Reading mutations in a nanobody against a bacterial nucleotidyltransferase domain

The starting design is a 112-residue nanobody set against a largely helical face of its target, a bacterial polymerase beta nucleotidyltransferase domain-containing protein, possibly just one domain of it. All structures and changes in binding here come from computer prediction, with no laboratory measurement.

Target: MNKIIYLISTHINIFELFTEVYIFGSIVKNSEFPNDIDLLLVYEEYTKEIENEKNIIDEFLATLFKLEIDITLLSEKELMQTNFLEKISFNYQKLK

Starting design: EVQLVESGGGLVQAGGSLRLSCVASGIALSTAVMAWYRQPPGNERDWVATIFKEREVYADSVKGRFTVSRDNAKNTLYLQMNSLEPEDTATYYCWDLSNDIWGQGTLVTVSS

Computed backbone of the complex, before any changes:
């Protein structure tokens, strides 16, 4: 198992404010030497707490993995309306 | 050389409390991502808790009973374990997650 995916999955409850979590990009396609970690965090309703939690998660993961963390935030409605998962050619792993 | 040394394990009755320590040398715990893991007899290591700066994250099985903390001046990580149950019997390890460095472990036995 990829160490990055293993550690994120072990700590899945850091994402308790988010309804869905996806990891995508180079780590999913060929994870031996990723340049960065791409995450999609899906929320139900935008709040200040969501923004603060995204920033905490960013810092935590960046420190843990020593890589750039690219977080995309979408509401459940925006996820459906933008076709984001189709735009990344369904190259993702759903973690939550 | 980076070293992590756990201590504070022992025999305790169910319902009791125990505080584990993990003394670090060669790294600064103030900026590290540190975790406690435990290995029950005959089983794999299970995640217990992680601390990074002011953020603490707990496994569901210990939430509300265990508290992870650190003392940056002493470069020491702590695990306060309350309301101990026989299922908490395990060897407890501290782990520097970023650098993949483990301590030697300290045994906790909870008797009924």
């Amino acid at each position: 198992m990829n160490k990055i995916i293993y550690l994120i999955s072990t700590h899945i409850n850091i994402f308790e404010l988010f309804t869905e979590v996806y990891i995508f990009g180079s780590i999913v396609k060929n994870s031996e030497f990723p340049n960065d970690i791409d995450l999609l965090l899906v929320y139900e309703e935008y709040t200040k707490e969501i923004e603060n939690e995204k920033n905490i998660i960013d810092e935590f993961l960046a420190t843990l993995f020593k890589l750039e963390i690219d977080i995309t935030l979408l509401s459940e409605k925006e996820l459906m309306q933008t076709n984001f998962l189709e735009k990344i050619s369904f190259n993702y792993q759903k973690l939550k | 050389e980076v070293q992590l040394v756990e201590s504070g394990g022992g025999l305790v009755q169910a319902g009791g409390s125990l505080r584990l320590s993990c003394v670090a040398s060669g790294i600064a715990l103030s900026t590290a991502v540190m975790a406690w893991y435990r290995q029950p007899p005959g089983n794999e290591r299970d995640w217990v808790a992680t601390i990074f700066k002011e953020r603490e994250v707990y496994a569901d099985s210990v939430k509300g009973r265990f508290t992870v903390s650190r003392d940056n001046a002493k470069n020491t990580l702590y695990l306060q374990m309350n309301s101990l149950e026989p299922e908490d019997t395990a060897t407890y390890y501290c782990w520097d997650l970023s650098n993949d460095i483990w301590g030697q472990g300290t045994l906790v036995t909870v008797s009924s």

Numbering is sequential along each chain, with no antibody scheme, and mutations always belong to the binder. From CDR1, Val33 rests on the target's Phe60, Thr63 and Leu64. In CDR2, Phe52 covers target Glu59, Phe60 and Thr63, Thr50 hydrogen-bonds to target His11, and Lys53 and Arg55 form salt bridges with target Glu59 and Glu53. Binder Val57 and Tyr58 lie by target Asn13, and framework Trp47 meets target Thr10 and His11. CDR3 reaches the target's Leu7, Thr63, Leu64 and Lys66.

1. How does p.Phe52Lys, in CDR2, compare with the starting design? Prediction: It comes out far behind and is dropped. Phe52 lies across the target's Glu59, Phe60 and Thr63, whereas the lysine candidate has no reliable placement. Lysine could in principle pair with that glutamate, but a flexible, charged chain probably cannot replace a broad ring on this partly hydrophobic surface.

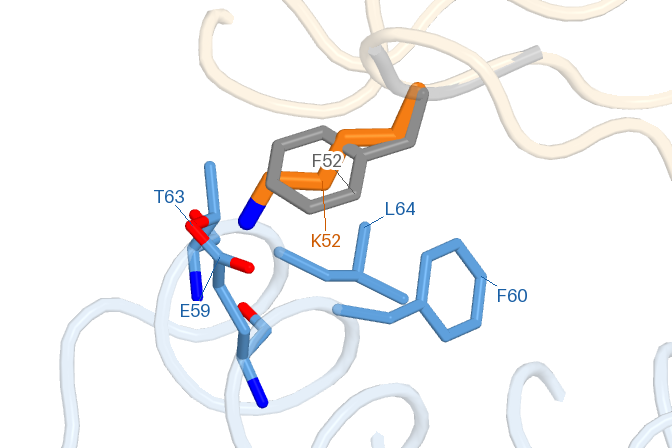
Close-up of p.Phe52Lys overlaid on the earlier pose, with the old side chain gray, the new one orange and target Glu59, Phe60, Thr63 and Leu64 blue. The close-ups each come from a single predicted structure, whose polar contacts are dashed; the discussion ignores those that don't recur across predictions.

2. What does p.Asp100Gly do in CDR3? Prediction: It is a gain, and becomes the running best. Asp100 only grazes the target's Lys3, and glycine makes no lasting contact. The contacts do not explain the improvement, though glycine's backbone freedom might help the loop settle.

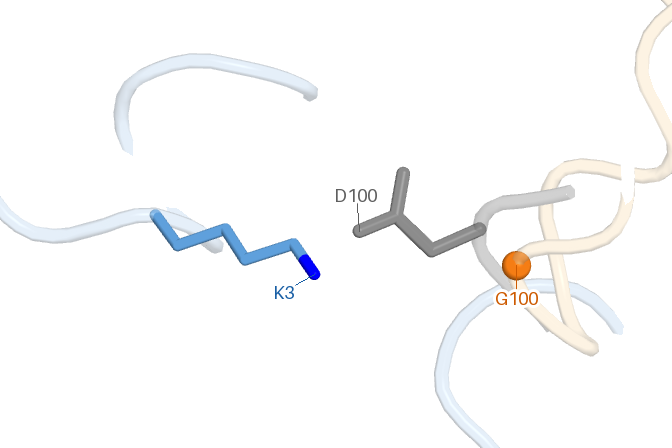
Position 100 with p.Asp100Gly, beside target Lys3.

3. How does CDR2 respond to p.Thr50His + p.Lys53His + p.Arg55Leu? Prediction: The set is very harmful, leaving the running best unchanged. Beforehand, Thr50 hydrogen-bonds to target His11, Lys53 pairs with target Glu59, and Arg55 pairs with target Glu53 while also reaching Ile56 and the Asn13 backbone. Afterwards the binding position is uncertain. Leucine is uncharged and histidine mostly so, making lost salt bridges a plausible cause, but crowding at position 50 could contribute too.

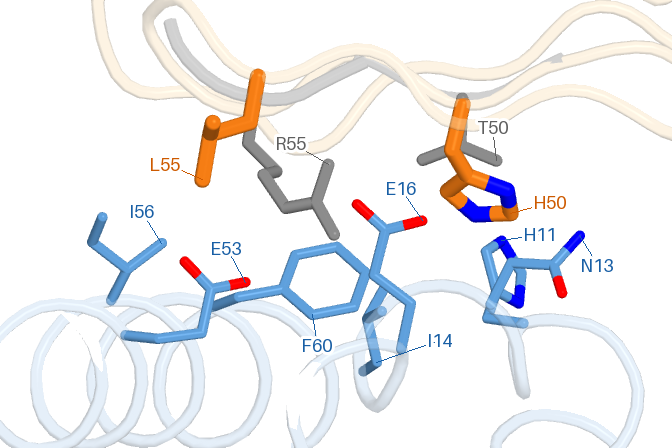
The p.Thr50His and p.Arg55Leu sites overlaid on the earlier pose, near target His11, Asn13, Glu53, Ile56 and Phe60.

4. What follows from p.Val33Tyr in CDR1? Prediction: The candidate is far inferior by the score and is set aside. Valine fits against the target's Phe60, Thr63 and Leu64, but with tyrosine no dependable complex emerges. The large ring may need more room than this spot offers.

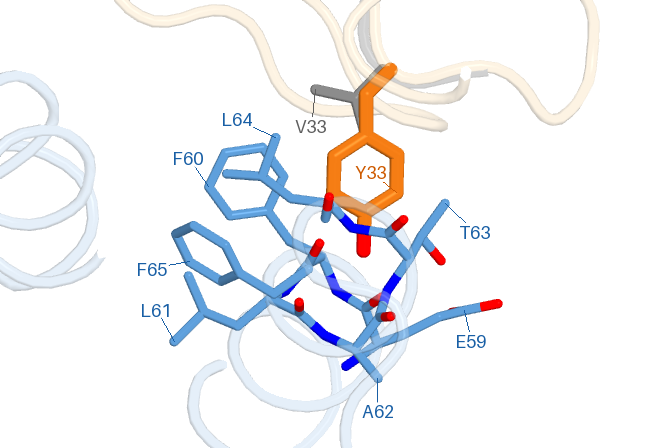
An overlay of p.Val33Tyr on the earlier pose, showing target Glu59 through Phe65.

5. Where does p.Thr50Leu + p.Arg55Thr + p.Ser98Leu rank? Prediction: Far behind the running best, so it is not kept. The original residues supply a hydrogen bond to target His11, a salt bridge to target Glu53 and packing on target Leu64, respectively. The candidate cannot be placed with confidence. It gives up the hydroxyls at 50 and 98 and the charge at 55 together, so no single loss can be blamed.

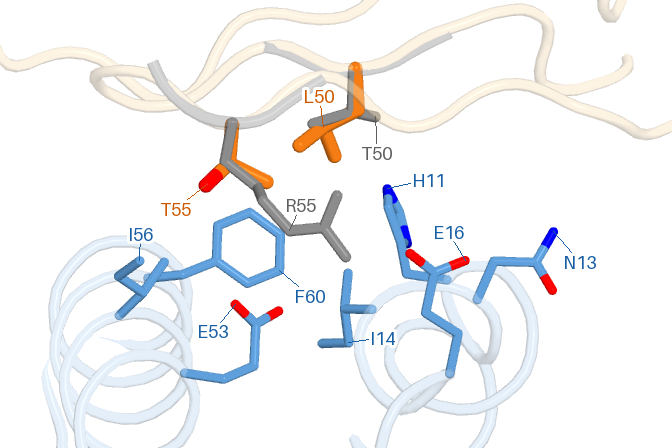
Here p.Thr50Leu and p.Arg55Thr are laid onto the earlier pose by target His11, Glu53, Ile56 and Phe60.

6. What is the effect of p.Met34Ile + p.Lys53Arg + p.Val57Leu across CDR1 and CDR2? Prediction: The trio is expected to enhance affinity and becomes the running best. Leu57 reaches the target's His11, Asn13 and Ile14, where valine meets only Ile14 in the preceding design. Arg53 preserves the salt bridge to target Glu59, and position 34 has no steady target contact either way. Binder Thr50 loses its packing on target Phe60. The longer reach of leucine is an appealing explanation, but it is not tested alone.

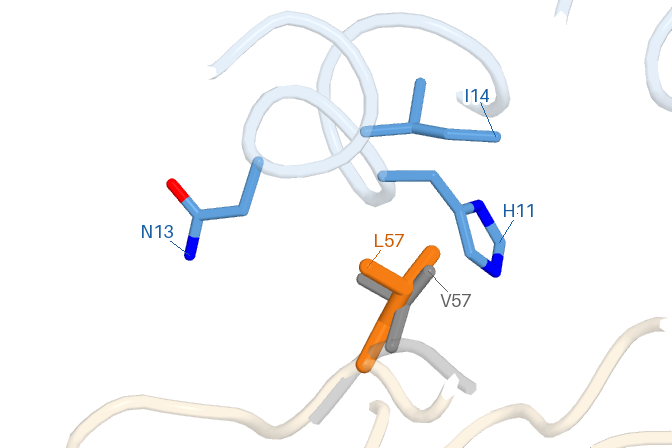
A view of p.Val57Leu with target His11, Asn13 and Ile14.

7. How does p.Phe52Asn + p.Asn99Phe fare? Prediction: It brings a large loss and is discarded. Phe52 covers target Glu59, Phe60 and Thr63, while Asn99 only brushes target Lys66; the candidate has no trustworthy binding position. Removal of the ring at 52 is the likelier cause, given candidate 1, although the new bulk at 99 may also matter.

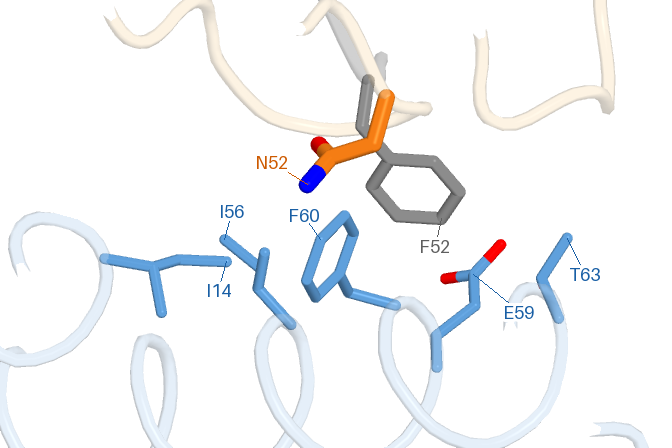
The p.Phe52Asn site overlaid on the earlier pose, among target Ile14, Ile56, Glu59, Phe60 and Thr63.

8. What happens with p.Val33Ser + p.Arg53His + p.Leu97Ile, one mutation in each CDR? Prediction: The candidate falls far behind, and the running best stands. Val33 and Leu97 both lean on the target's Leu64, and Arg53 pairs with its Glu59. No convincing arrangement survives the changes. Serine offers less hydrophobic surface, histidine little charge and isoleucine a different branch point, and any of these could be responsible.

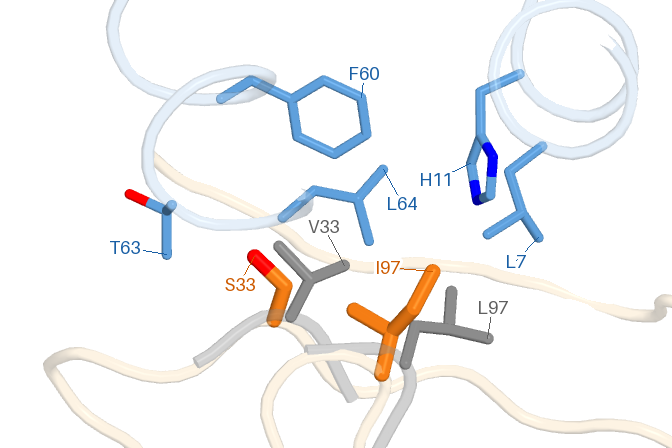
An overlay of p.Val33Ser and p.Leu97Ile on the earlier pose, with target Leu7, His11, Phe60, Thr63 and Leu64.

9. What comes of p.Phe52Tyr + p.Leu57Met + p.Tyr58Phe in CDR2? Prediction: The combination is strongly harmful and is not carried forward. Tyr52 keeps the ring's contacts and adds a hydrogen bond to target Thr63. Met57 still touches target His11 but trades Asn13 and Ile14 for Phe60, and Phe58 loses tyrosine's faint contact with target Asn13. The shift at 57 may be costly, or the new hydroxyl at 52 may sit poorly. An added hydrogen bond does not guarantee a better design.

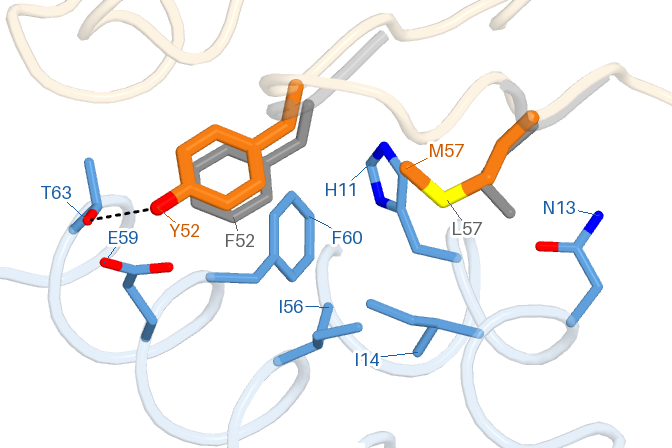
Close-up of p.Phe52Tyr and p.Leu57Met with target His11, Asn13, Ile14, Glu59, Phe60 and Thr63.

10. What does p.Tyr58Ser do to CDR2? Prediction: It is harmless but no improvement, so Tyr58 stays. Tyrosine and serine each make only marginal contact with the target's Asn13. Since so large a reduction in size changes so little, this side chain probably contributes little to the interface.

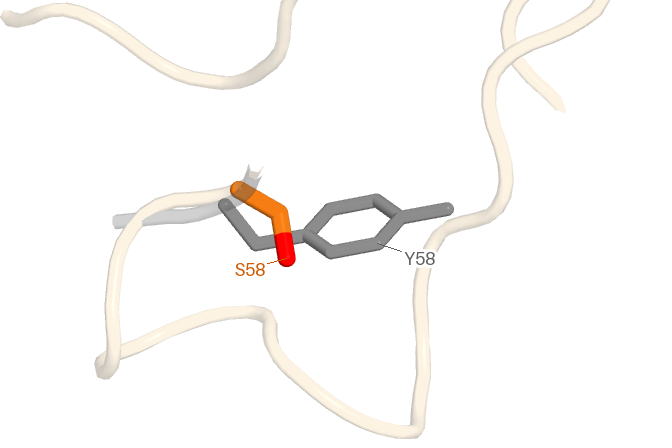
The p.Tyr58Ser site, with no target residue close enough to be drawn.

11. How does p.Ala32Lys + p.Arg55Lys + p.Ser98Ala compare with the running best? Prediction: It is much inferior by the score and is dropped. Ala32 sits at the edge of target Thr63, Ser98 hydrogen-bonds to that residue's backbone, and Arg55 pairs with target Glu53 and packs against Ile56. The candidate's placement is unresolved. Lysine conserves the charge at 55, so suspicion falls more on the added bulk and charge at 32 or the missing hydroxyl at 98.

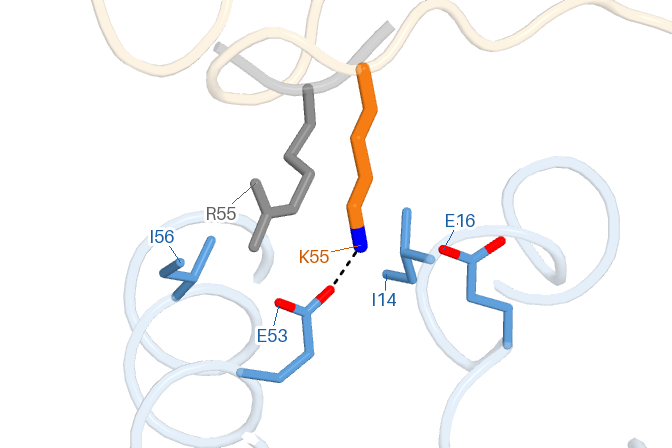
A view of p.Arg55Lys with target Ile14, Glu16, Glu53 and Ile56.

12. What is the result of p.Leu97Tyr in CDR3? Prediction: It is expected to reduce affinity, and leucine is retained. Leucine touches the target's Leu64, while tyrosine also reaches its Leu7 and His11. However, binder Phe52 loses contact with target Thr63. The rigid ring may nudge the binder out of position, so that wider local contact comes at a cost elsewhere.

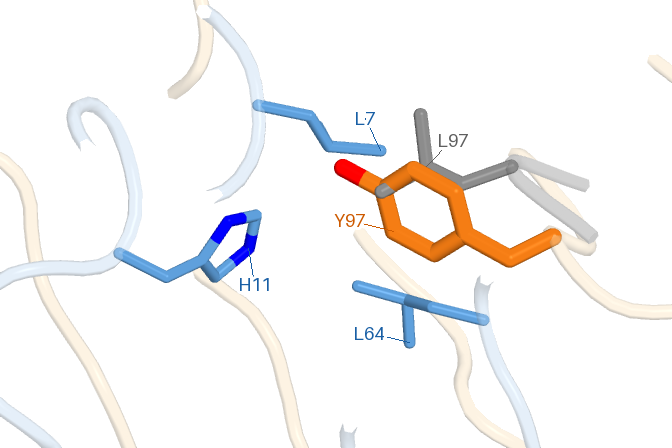
Position 97 with p.Leu97Tyr, facing target Leu7, His11 and Leu64.

13. Where does p.Thr50Ile, in CDR2, leave the design? Prediction: Far behind, so threonine stays. Thr50 both packs against and hydrogen-bonds to the target's His11; with isoleucine there is no reliable binding position. Isoleucine shares threonine's branching but is larger and lacks the hydroxyl. This single mutation suggests that a small hydrogen-bonding residue suits the site, consistent with candidates 3 and 5.

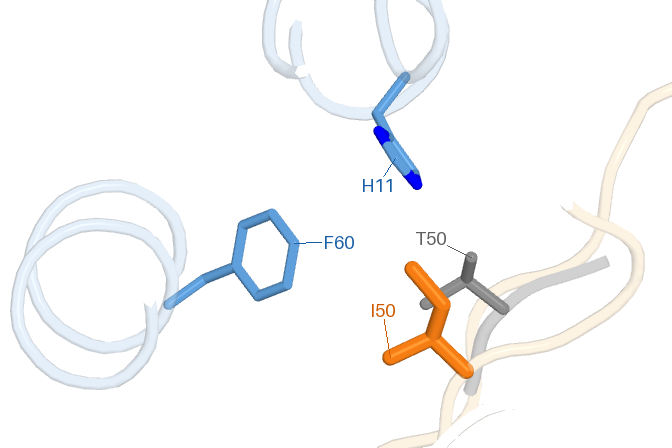
The p.Thr50Ile mutation beside target His11 and Phe60.

14. How does p.Arg55Lys + p.Gly100Asp perform? Prediction: The pair comes out ahead and becomes the running best. Lys55 keeps arginine's salt bridge to target Glu53 and its packing on Ile56. Asp100, restoring the starting residue, forms a salt bridge with target Lys3 where glycine has no steady contact. That bridge may help, but removing the same aspartate is a gain in candidate 2, where it only grazes Lys3. Its value seems to depend on its surroundings, and the two mutations' contributions cannot be separated.

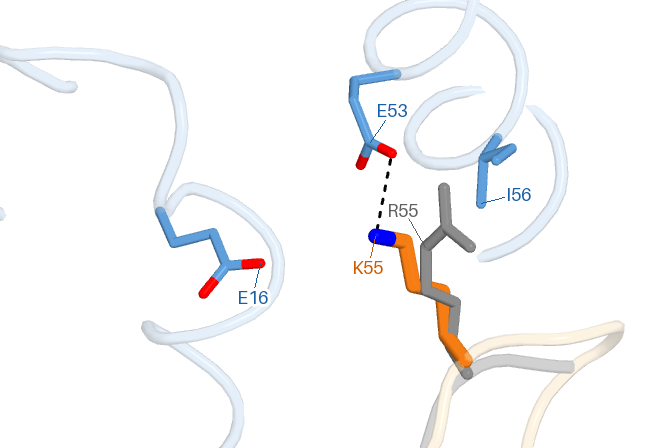
Close-up of p.Arg55Lys with target Glu16, Glu53 and Ile56.

15. What does p.Leu97Met do in CDR3? Prediction: The outcome is about level, and leucine remains. Leu97 now touches the target's Leu7 and Leu64. Methionine keeps both and adds His11, while binder Trp95 gains contact with target Lys3 and Leu7. A flexible hydrophobic chain may adapt here more easily than tyrosine's ring, yet the extra contacts bring no predicted benefit.

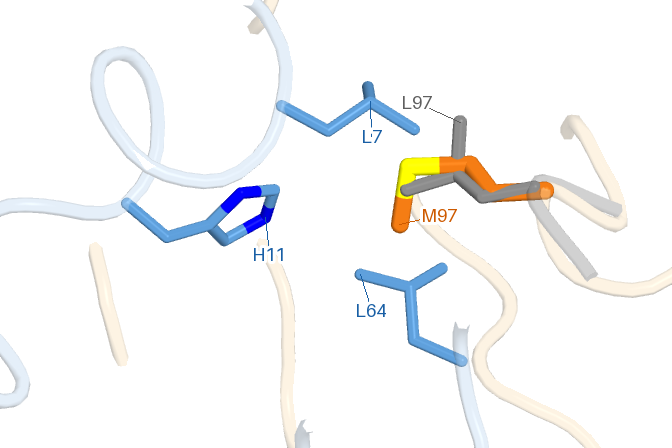
A view of p.Leu97Met among target Leu7, His11 and Leu64.

16. How does p.Val33Tyr fare on the present running best? Prediction: It is again a large loss and is rejected. This time a complex is modelled, with tyrosine touching target Phe60 and Thr63 but missing valine's contact with Leu64. Binder Phe52 shifts from target Thr63 to Ile56, and Tyr58 gains a backbone hydrogen bond to target Asn13. Meanwhile binder Leu97 loses target Leu7, and Asn99 loses its hydrogen bond to target Lys66. These scattered changes suggest that the oversized ring displaces the binder.

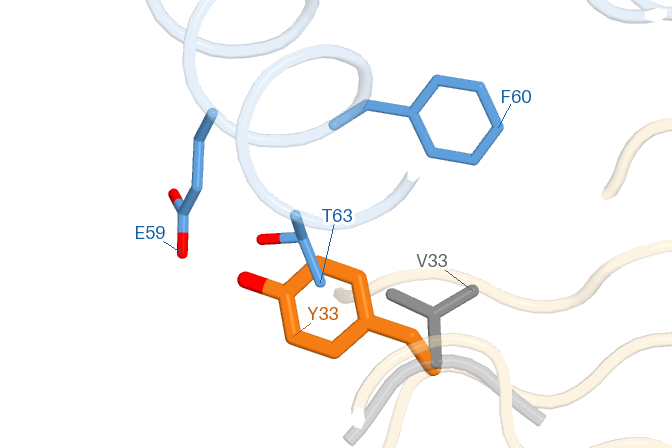
The p.Val33Tyr site with the old binder laid onto the new pose, beside target Glu59, Phe60 and Thr63.

17. What follows from p.Ser98Asn in CDR3? Prediction: It is harmful, so serine is kept. Ser98 hydrogen-bonds to the backbone of target Thr63 and packs against Leu64. Asparagine bonds to the Leu64 backbone instead, and neighboring binder Asn99 loses its bond to target Lys66. The longer polar side chain probably alters how the loop sits.

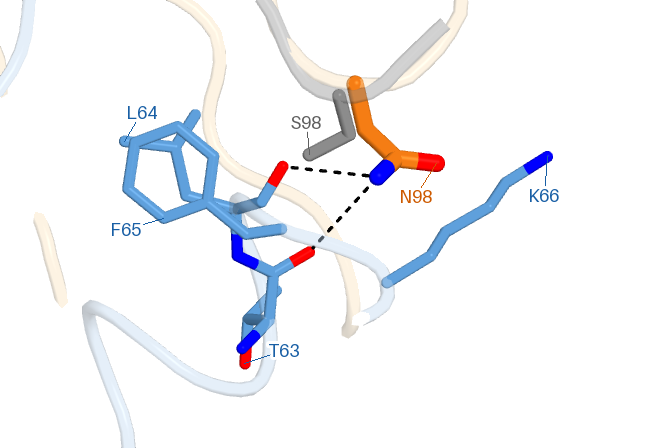
Position 98 with p.Ser98Asn, alongside target Thr63, Leu64, Phe65 and Lys66.

18. What is the effect of p.Val33His + p.Thr50Asn + p.Ser98Phe? Prediction: The candidate is far inferior by the score and is not adopted. Val33 packs on target Phe60, Thr63 and Leu64, while Thr50 and Ser98 hydrogen-bond to target His11 and the Thr63 backbone. With all three enlarged, the binder finds no convincing position. Crowding would fit the single mutations at these sites, though the blame cannot be divided.

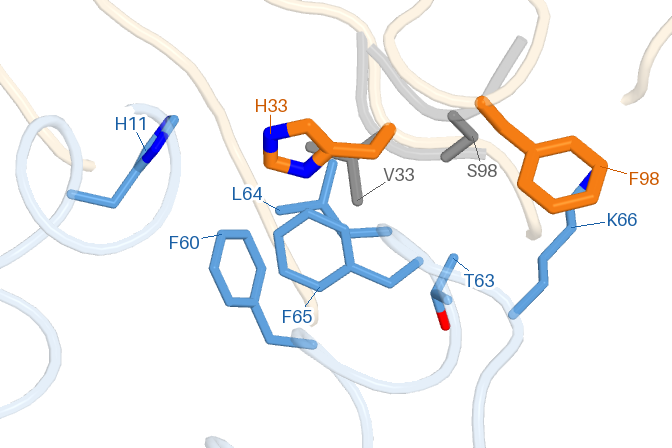
An overlay of p.Val33His and p.Ser98Phe on the earlier pose, with target His11, Phe60, Thr63, Leu64 and Lys66.

The best design overall is candidate 14, which comes out far ahead of the start in the prediction and has a confidently modelled interface. It carries p.Met34Ile + p.Lys53Arg + p.Arg55Lys + p.Val57Leu, with position 100 back at aspartate. Its framework Tyr37 also hydrogen-bonds to target Tyr6.

Final design: EVQLVESGGGLVQAGGSLRLSCVASGIALSTAVIAWYRQPPGNERDWVATIFREKELYADSVKGRFTVSRDNAKNTLYLQMNSLEPEDTATYYCWDLSNDIWGQGTLVTVSS

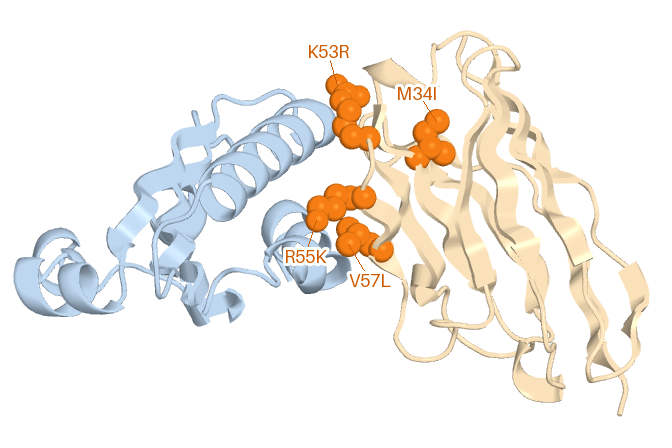
The whole final complex, with the target pale blue, the binder pale orange and side chains that differ from the start as orange spheres.

Against this target, the predictions favor a close-fitting hydrophobic center: compact Val33 and aromatic Phe52 over the target's Phe60 and Thr63, leucine or methionine at binder position 97 against target Leu7 and Leu64, and Leu57 by target His11, Asn13 and Ile14. They favor small hydroxyl-bearing residues at binder positions 50 and 98, bonding to target His11 and the Thr63 backbone. Lysine or arginine at binder positions 53 and 55 matches target Glu59 and Glu53, although those charges are never removed in isolation. Binder Asp100 can pair with target Lys3 in a suitable setting, and position 58 tolerates a much smaller residue.

The predictions argue against tyrosine at 33 or 97, lysine in place of the ring at 52, and the larger side chains tried at 50 and 98. Added contacts are not enough to make a design better, especially when they disturb the fit elsewhere.